# Side-chain swaps in a nanobody against TsaE

The target was TsaE from Bacteroidota, a protein involved in making the tRNA modification threonylcarbamoyladenosine.

Target sequence: MVTVSIDQLSSFAQAFWRQAGDAKVFLFNGEMGAGKTTLIEALCAAKGVKERMGSPTFSIINQYSYAENGEEKMIYHIDLYRLKDEEEIIQAGVEDCVYSGNICFVEWPQKAPDLFDDAAVKVFIEAVGETERRVKLLLPKQSVKEQS

Starting nanobody: QVQLVESGGGSVQAGGSLRLSCAASGKTDNIFRMGWFRQAPGKEREGVAALSLYRGKAYYADSVKGRFTVSLDNAKNTVYLQMNSLKPEDTALYYCAAKEPGPFPGGLFQGFDYWGQGTQVTVSA

Modelled complex:
């Protein structure tokens, strides 16, 4: 668990990616206004995201690109707050993102608890001051079991 | 690289049943969703049922819920569509489709990469 100020977000984001390893799906837990979106933006910037890609999608899914080892890679930022059930979430294309093999940042993951597997990283964020946040990562600790 | 071959279409009276098959061959390891679509004369093609292969979950259009069931036989690489309580409105050319993960999400019935040739289903009064 780490306390981070806004001025430290860039260095925190680099440490985050070192800890994350090969993980692709990140589930963000925190109250409204805890700073989930601000942290996600910093994580995108640390990957080298410079601009949004493509045509606008629904506000639920935002898509970004970055370059890694000469290849174009994708990040999906998914906010489930406004969706009411799994059928709505599936119709929006969230399953497509989660199983794409691309990085996914998911806000309000409790709206679709059965969509995510044990390989997902859980990120907990809470406000502890006007400019400070407490962030905890819960990494997958065991070998990933294949779903069947 | 993926071929899909439908079978099982035909003519049936209203209230009857049919079972469609979709045999998949080729490089199928990356297919994460299979779907059934249909197109009636003068209408747009519509999604009927989809099966998420990674999660084992099936989804249906409202017009067929409770009447149609999609299933998978992994040993035969074959997806089935069991159609019960058929109505004349179900008359259409039925297509099997398969989707790989891709960079652009499209939703449950969008962005399918591979398509079969279709099999005709005709439901008479």
């Amino acid at each position: 668990m780490v306390t981070v100020s806004i001025d430290q977000l860039s260095s925190f984001a680099q440490a985050f990616w070192r800890q994350a390893g090969d993980a692709k799906v990140f589930l963000f837990n925190g109250e409204m206004g805890a700073g989930k979106t601000t942290l996600i933006e910093a994580l995108c910037a640390a990957k080298g995201v410079k601009e949004r890609m493509g045509s606008p999608t629904f506000s639920i899914i935002n898509q970004y690109s970055y370059a890694e080892n000469g290849e174009e890679k994708m990040i999906y930022h998914i906010d489930l707050y406004r969706l009411k059930d799994e059928e709505e979430i599936i119709q929006a294309g969230v399953e497509d993102c989660v199983y794409s093999g691309n990085i996914c940042f998911v806000e309000w993951p409790q709206k679709a608890p059965d969509l995510f597997d044990d390989a997902a990283v859980k990120v907990f964020i809470e406000a502890v001051g006007e400019t400070e946040r407490r962030v905890k990562l819960l990494l997958p600790k065991q070998s990933v079991k294949e779903q069947s | 690289q993926v071929q899909l071959v439908e079978s099982g279409g035909g003519s049936v009276q209203a209230g009857g049943s049919l079972r469609l098959s979709c045999a998949a061959s080729g490089k199928t390891d990356n297919i994460f969703r299979m779907g059934w679509f249909r197109q009636a004369p003068g209408k747009e093609r519509e999604g009927v049922a989809a099966l998420s292969l990674y999660r084992g979950k099936a989804y249906y259009a409202d017009s067929v819920k409770g009447r149609f069931t999609v299933s998978l036989d992994n040993a035969k690489n074959t997806v089935y569509l069991q159609m019960n309580s058929l109505k004349p409105e179900d008359t259409a050319l039925y297509y099997c489709a398969a989707k790989e993960p891709g960079p652009f999400p499209g939703g449950l019935f969008q962005g399918f990469d591979y398509w079969g040739q279709g099999t005709q289903v005709t439901v008479s009064a």

The site was mostly helical and rich in acid. Target E86, E87, E95, D96 and D114 lay alongside I90, Y99 and L115, with Y76 on a strand. At the start, nanobody R33, R55 and K99 formed salt bridges there, while Y59 and L108 rested on target I90.

Every structure and outcome here reflects how a prediction model saw the interface, and none was measured. Numbering is sequential along each chain. Swaps are always in the nanobody, and each variant was compared with its parent, the best design up to then.

## Y54R and Q110F

With Y54R in CDR2 and Q110F in CDR3, predicted affinity was higher, and this variant became the parent. Arginine lay against target Y99 as tyrosine had, while position 110 made no lasting contact either way. Positive charge plausibly suited the acidic surface, but neither swap can be credited separately.

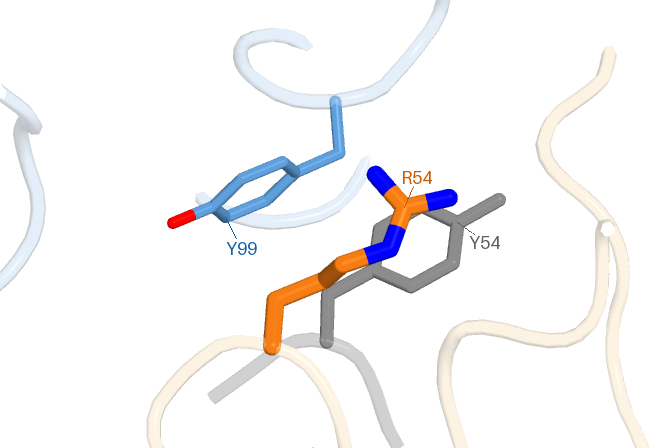
Y54R beside target Y99, with the old side chain gray, the new one orange and target residues blue. Here and below, any dashes link polar atoms that lie close in one sampled model; the discussion ignores those that don't recur across predictions.

## S52K, Y59V and P105N

Combining S52K and Y59V in CDR2 with P105N in CDR3 lowered predicted affinity sharply. In the parent, S52 hydrogen-bonded to target E95, Y59 hydrogen-bonded to E86 and leaned on I90, and P105 had no consistent partner. The variant could not be placed reliably, so lost CDR2 hydrogen bonds are only a possible cause.

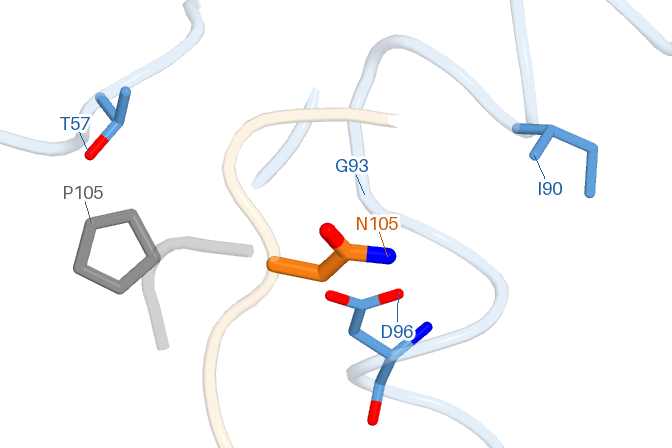
P105N overlaid on the parent's pose, near target T57, I90, G93 and D96.

## G102Y

The CDR3 swap G102Y came out behind in the prediction. Glycine had grazed target Y76 and S100, whereas tyrosine only brushed D96, and neighboring P101 lost its packing on S100. The bulky ring may have disturbed the loop without finding a useful partner.

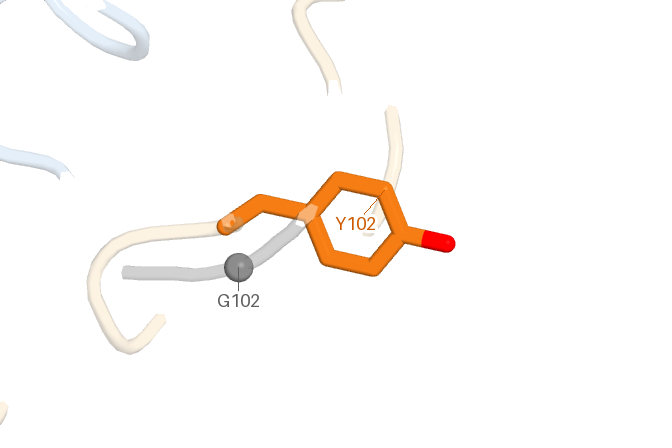
G102Y, with no target residue near enough to draw.

## F32Y

F32Y in CDR1 was predicted to boost binding and was carried forward. Phenylalanine had rested against target E95 and D96; tyrosine hydrogen-bonded to D96 and packed against Y99. Nanobody G106 also gained a backbone hydrogen bond to D96, although R55 left Y99. The added hydroxyl probably helped by giving the carboxylate a polar partner while preserving the ring.

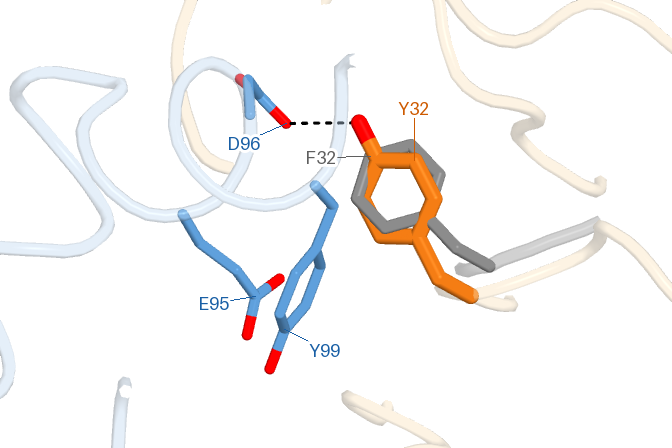
F32Y with target E95, D96 and Y99.

## Y32H, G107T and L108K

Predicted affinity decreased steeply when Y32H was joined by G107T and L108K in CDR3. No dependable pose emerged. The swaps touched the tyrosine that engaged target D96 and Y99, a glycine whose backbone bonded to D96, and the leucine covering I90 and Q91. Any of them could have been responsible.

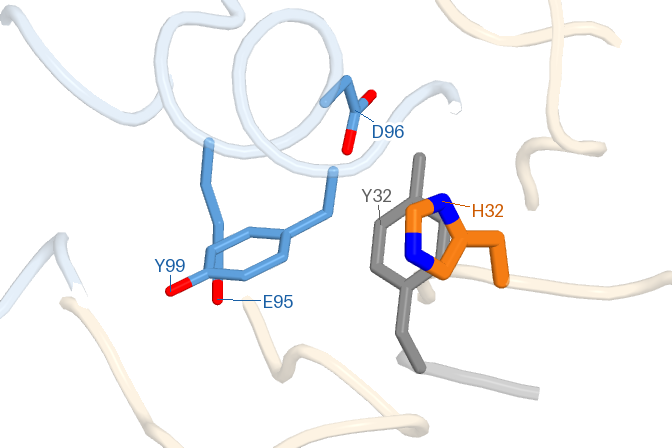
Y32H with target E95, D96 and Y99.

## K57R, Y59N and G107Q

The variant carrying K57R, Y59N and G107Q came out far behind in the prediction. In CDR2, R57 kept the lysine's salt bridge to target D114 and added one to E86. However, N59 lost the tyrosine's hydrogen bond to E86 and scarcely reached I90, while Q107 traded the backbone bond to D96 for packing on Q91. Extra charge pairing apparently could not offset the other changes.

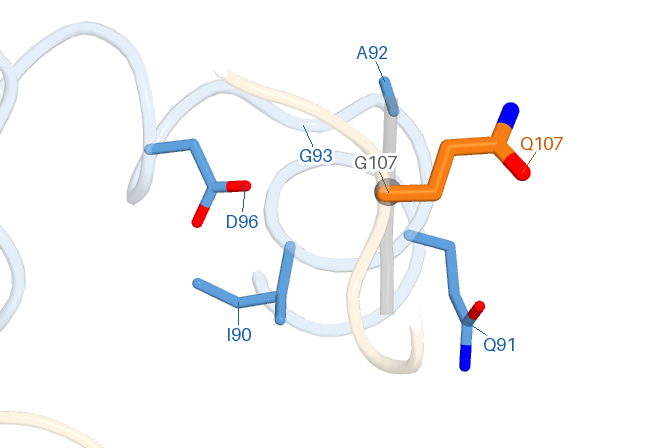
G107Q among target I90, Q91, A92, G93 and D96.

## Y32F, R33L and P103I

Together, Y32F and R33L in CDR1 and P103I in CDR3 gave much lower predicted affinity. F32 still packed but could not hydrogen-bond to target D96. Leucine lost the arginine's salt bridges to E95 and D96 and its contact with I90, and I103 lost the backbone bond to Y76. Stripping polar partners from the acids was probably costly, though no swap was isolated here.

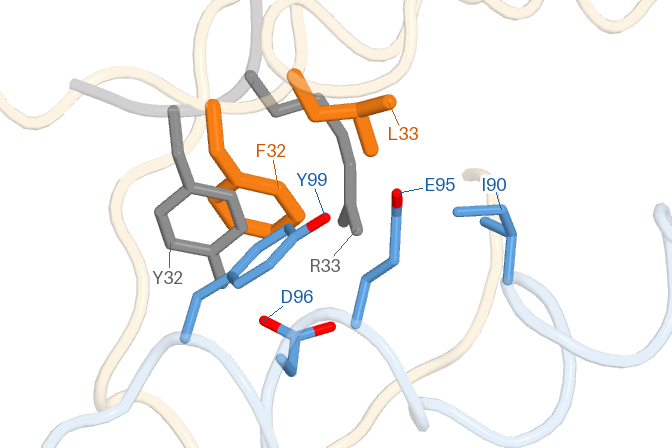
Y32F and R33L with target I90, E95, D96 and Y99.

## Y32F and G106Q

Pairing Y32F with G106Q in CDR3 was predicted to diminish binding. Q106 retained the glycine's backbone hydrogen bond to target D96, but F32 lacked the tyrosine's bond to that residue. Given the earlier F32Y result, the missing hydroxyl could account for the decline, leaving the glutamine's effect uncertain.

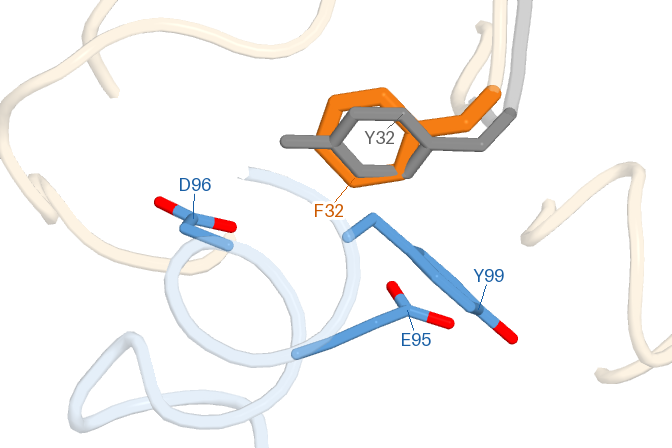
Y32F with target E95, D96 and Y99.

## G107D

On its own, G107D decreased predicted affinity. The backbone hydrogen bond to target D96 disappeared, and aspartate only skimmed Q91 and D96. Placing one carboxylate near another was likely unfavorable.

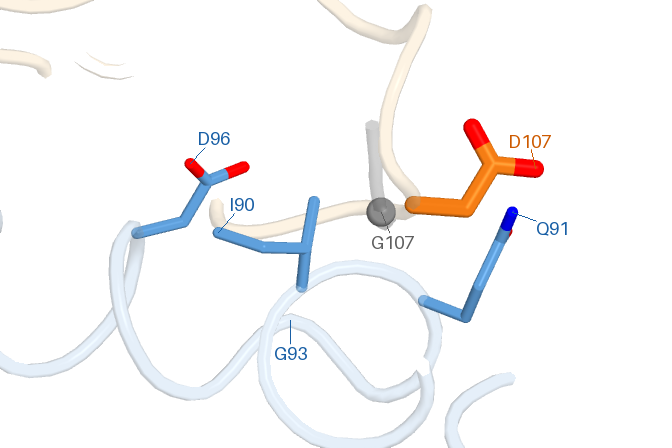
G107D near target I90, Q91, G93 and D96.

## R54M

Predicted affinity was lower with R54M. Methionine packed against target Y99 just as arginine had, so the contacts did not explain the difference. Arginine's charge may have helped through longer-range attraction to the acidic site, or through interaction with the aromatic ring.

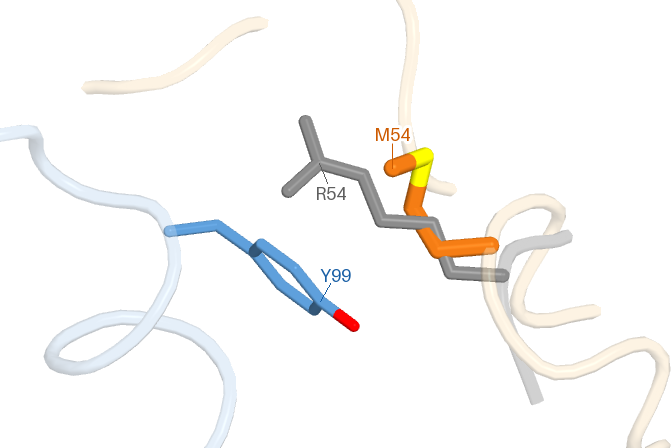
R54M beside target Y99.

## F104L

F104L in CDR3 left predicted affinity essentially unchanged, and the parent was retained. Phenylalanine had only grazed target Y76, and leucine grazed Y76 and Q63. Neither hydrophobic side chain seemed to contribute much.

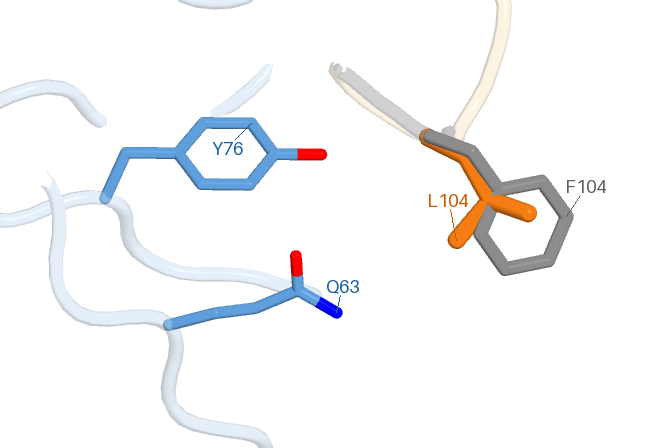
F104L near target Q63 and Y76.

## Y59D

Y59D fell behind the parent in the prediction. Aspartate lost the hydrogen bond to target E86 and made only glancing contact with E87 and I90. Nanobody R55 picked up I90 but lost its salt bridge to E95. Like valine and asparagine before it, aspartate probably lacked the reach to serve both E86 and I90, and it also brought negative charge.

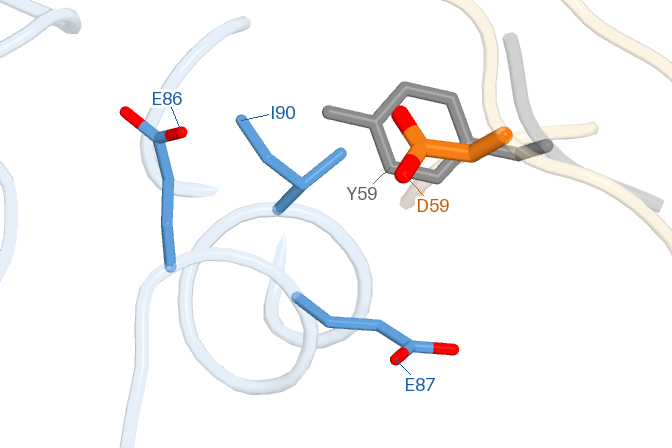
Y59D with target E86, E87 and I90.

## Y32G and S52P

Y32G with S52P was predicted to diminish binding greatly. The hydrogen bonds from these positions to target D96 and E95 vanished, and both new residues merely brushed D96. The nanobody shifted: R33 lost its bridge to E95, and R55 exchanged E86 and E95 for D117. The original pair may have helped hold the arginines in register.

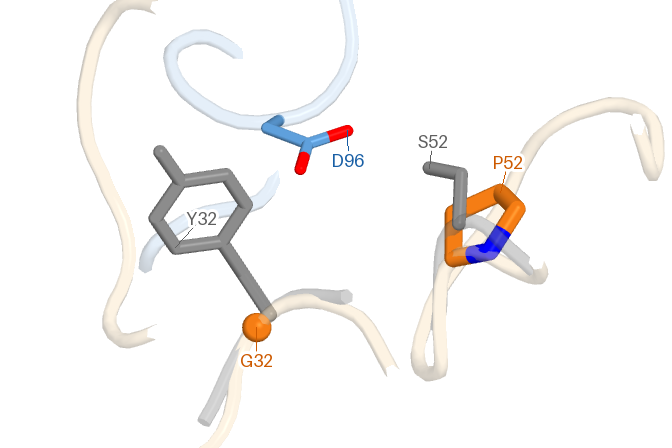
Y32G and S52P near target D96, with the parent overlaid on the new pose.

## F104R, G107P and G111S

Predicted affinity increased with the CDR3 swaps F104R, G107P and G111S, making this the new parent. R104 lightly touched target D96 instead of Y76, and position 111 still had no steady partner. P107 gave up the backbone bond to D96 and packed on Q91, while L108 switched from packing on Q91 to a backbone hydrogen bond with it. Nanobody K65 lost its bridge to E87. A stiffer loop or added positive charge may have helped, but these effects were not separated.

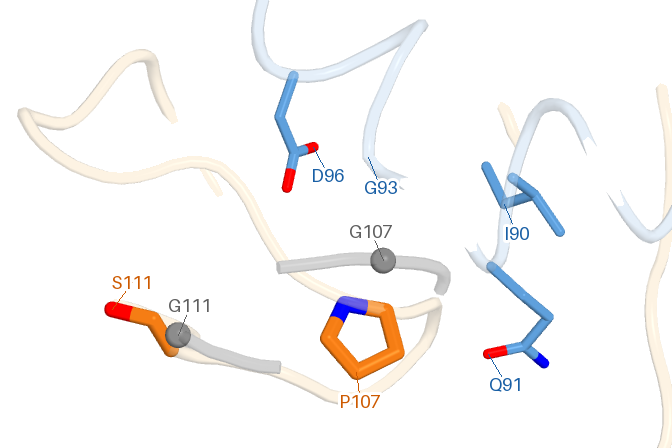
G107P and G111S with target I90, Q91, G93 and D96.

## R33K and G106D

R33K with G106D left predicted affinity far lower. Lysine kept the salt bridge to target D96 but lost E95 and I90, and D106 lost the backbone bond to D96. The pose moved, breaking the bridges from nanobody K57 to D114 and K99 to D96. Lysine may have been unable to span both acids, and aspartate may have been repelled by them.

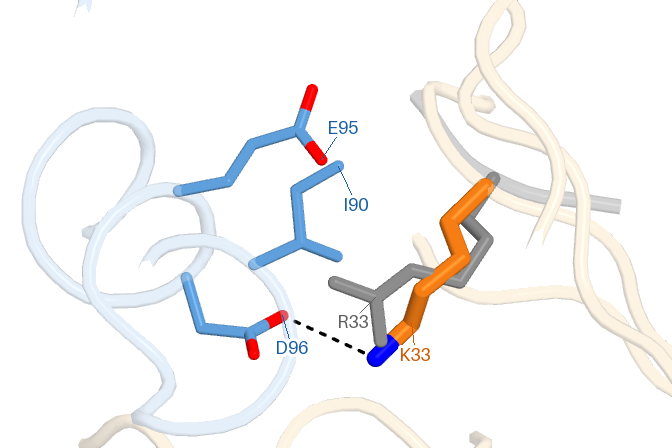
R33K with target I90, E95 and D96.

## The final design

The best design carried F32Y, Y54R, F104R, G107P, Q110F and G111S. Its predicted affinity was far higher than the starting nanobody's, and its interface was modelled with confidence.

Final sequence: QVQLVESGGGSVQAGGSLRLSCAASGKTDNIYRMGWFRQAPGKEREGVAALSLRRGKAYYADSVKGRFTVSLDNAKNTVYLQMNSLKPEDTALYYCAAKEPGPRPGPLFFSFDYWGQGTQVTVSA

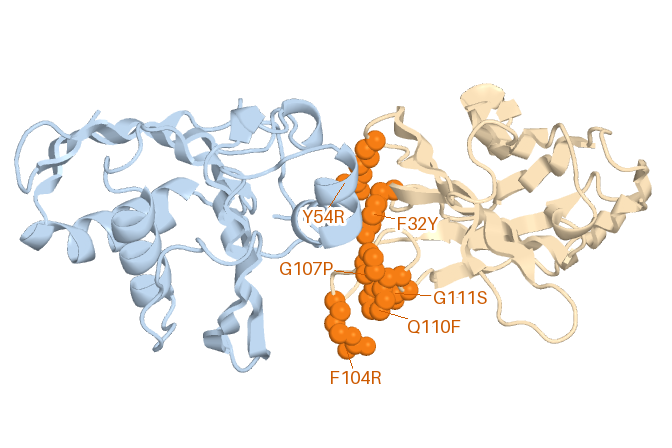
The final complex, with the target pale blue, the nanobody pale orange and side chains that differ from the start as orange spheres.

## What this target wants

The predictions favored positive charge and hydrogen-bond donors facing the target's acids. Nanobody R33 bridged E95 and D96, R55 bridged E86, E95 and D114, K57 paired with D114, and K99 with D96. Small, polar S52 supplied a hydrogen bond to E95.

Single swaps gave the clearest preferences: tyrosine at 32 to engage target D96 and Y99, tyrosine at 59 to span E86 and I90, and arginine over methionine at 54. In CDR3, the favored design laid P101, P105, P107 and L108 against the uncharged parts of the site and bonded to D96 and Q91 through backbone. Position 104 tolerated different side chains.

The predictions argued against aspartate at 59 or 107 and a bulky ring at 102. Replacing R33 or S52, or putting an acid at 106, also accompanied large predicted losses, though only in combination with other swaps.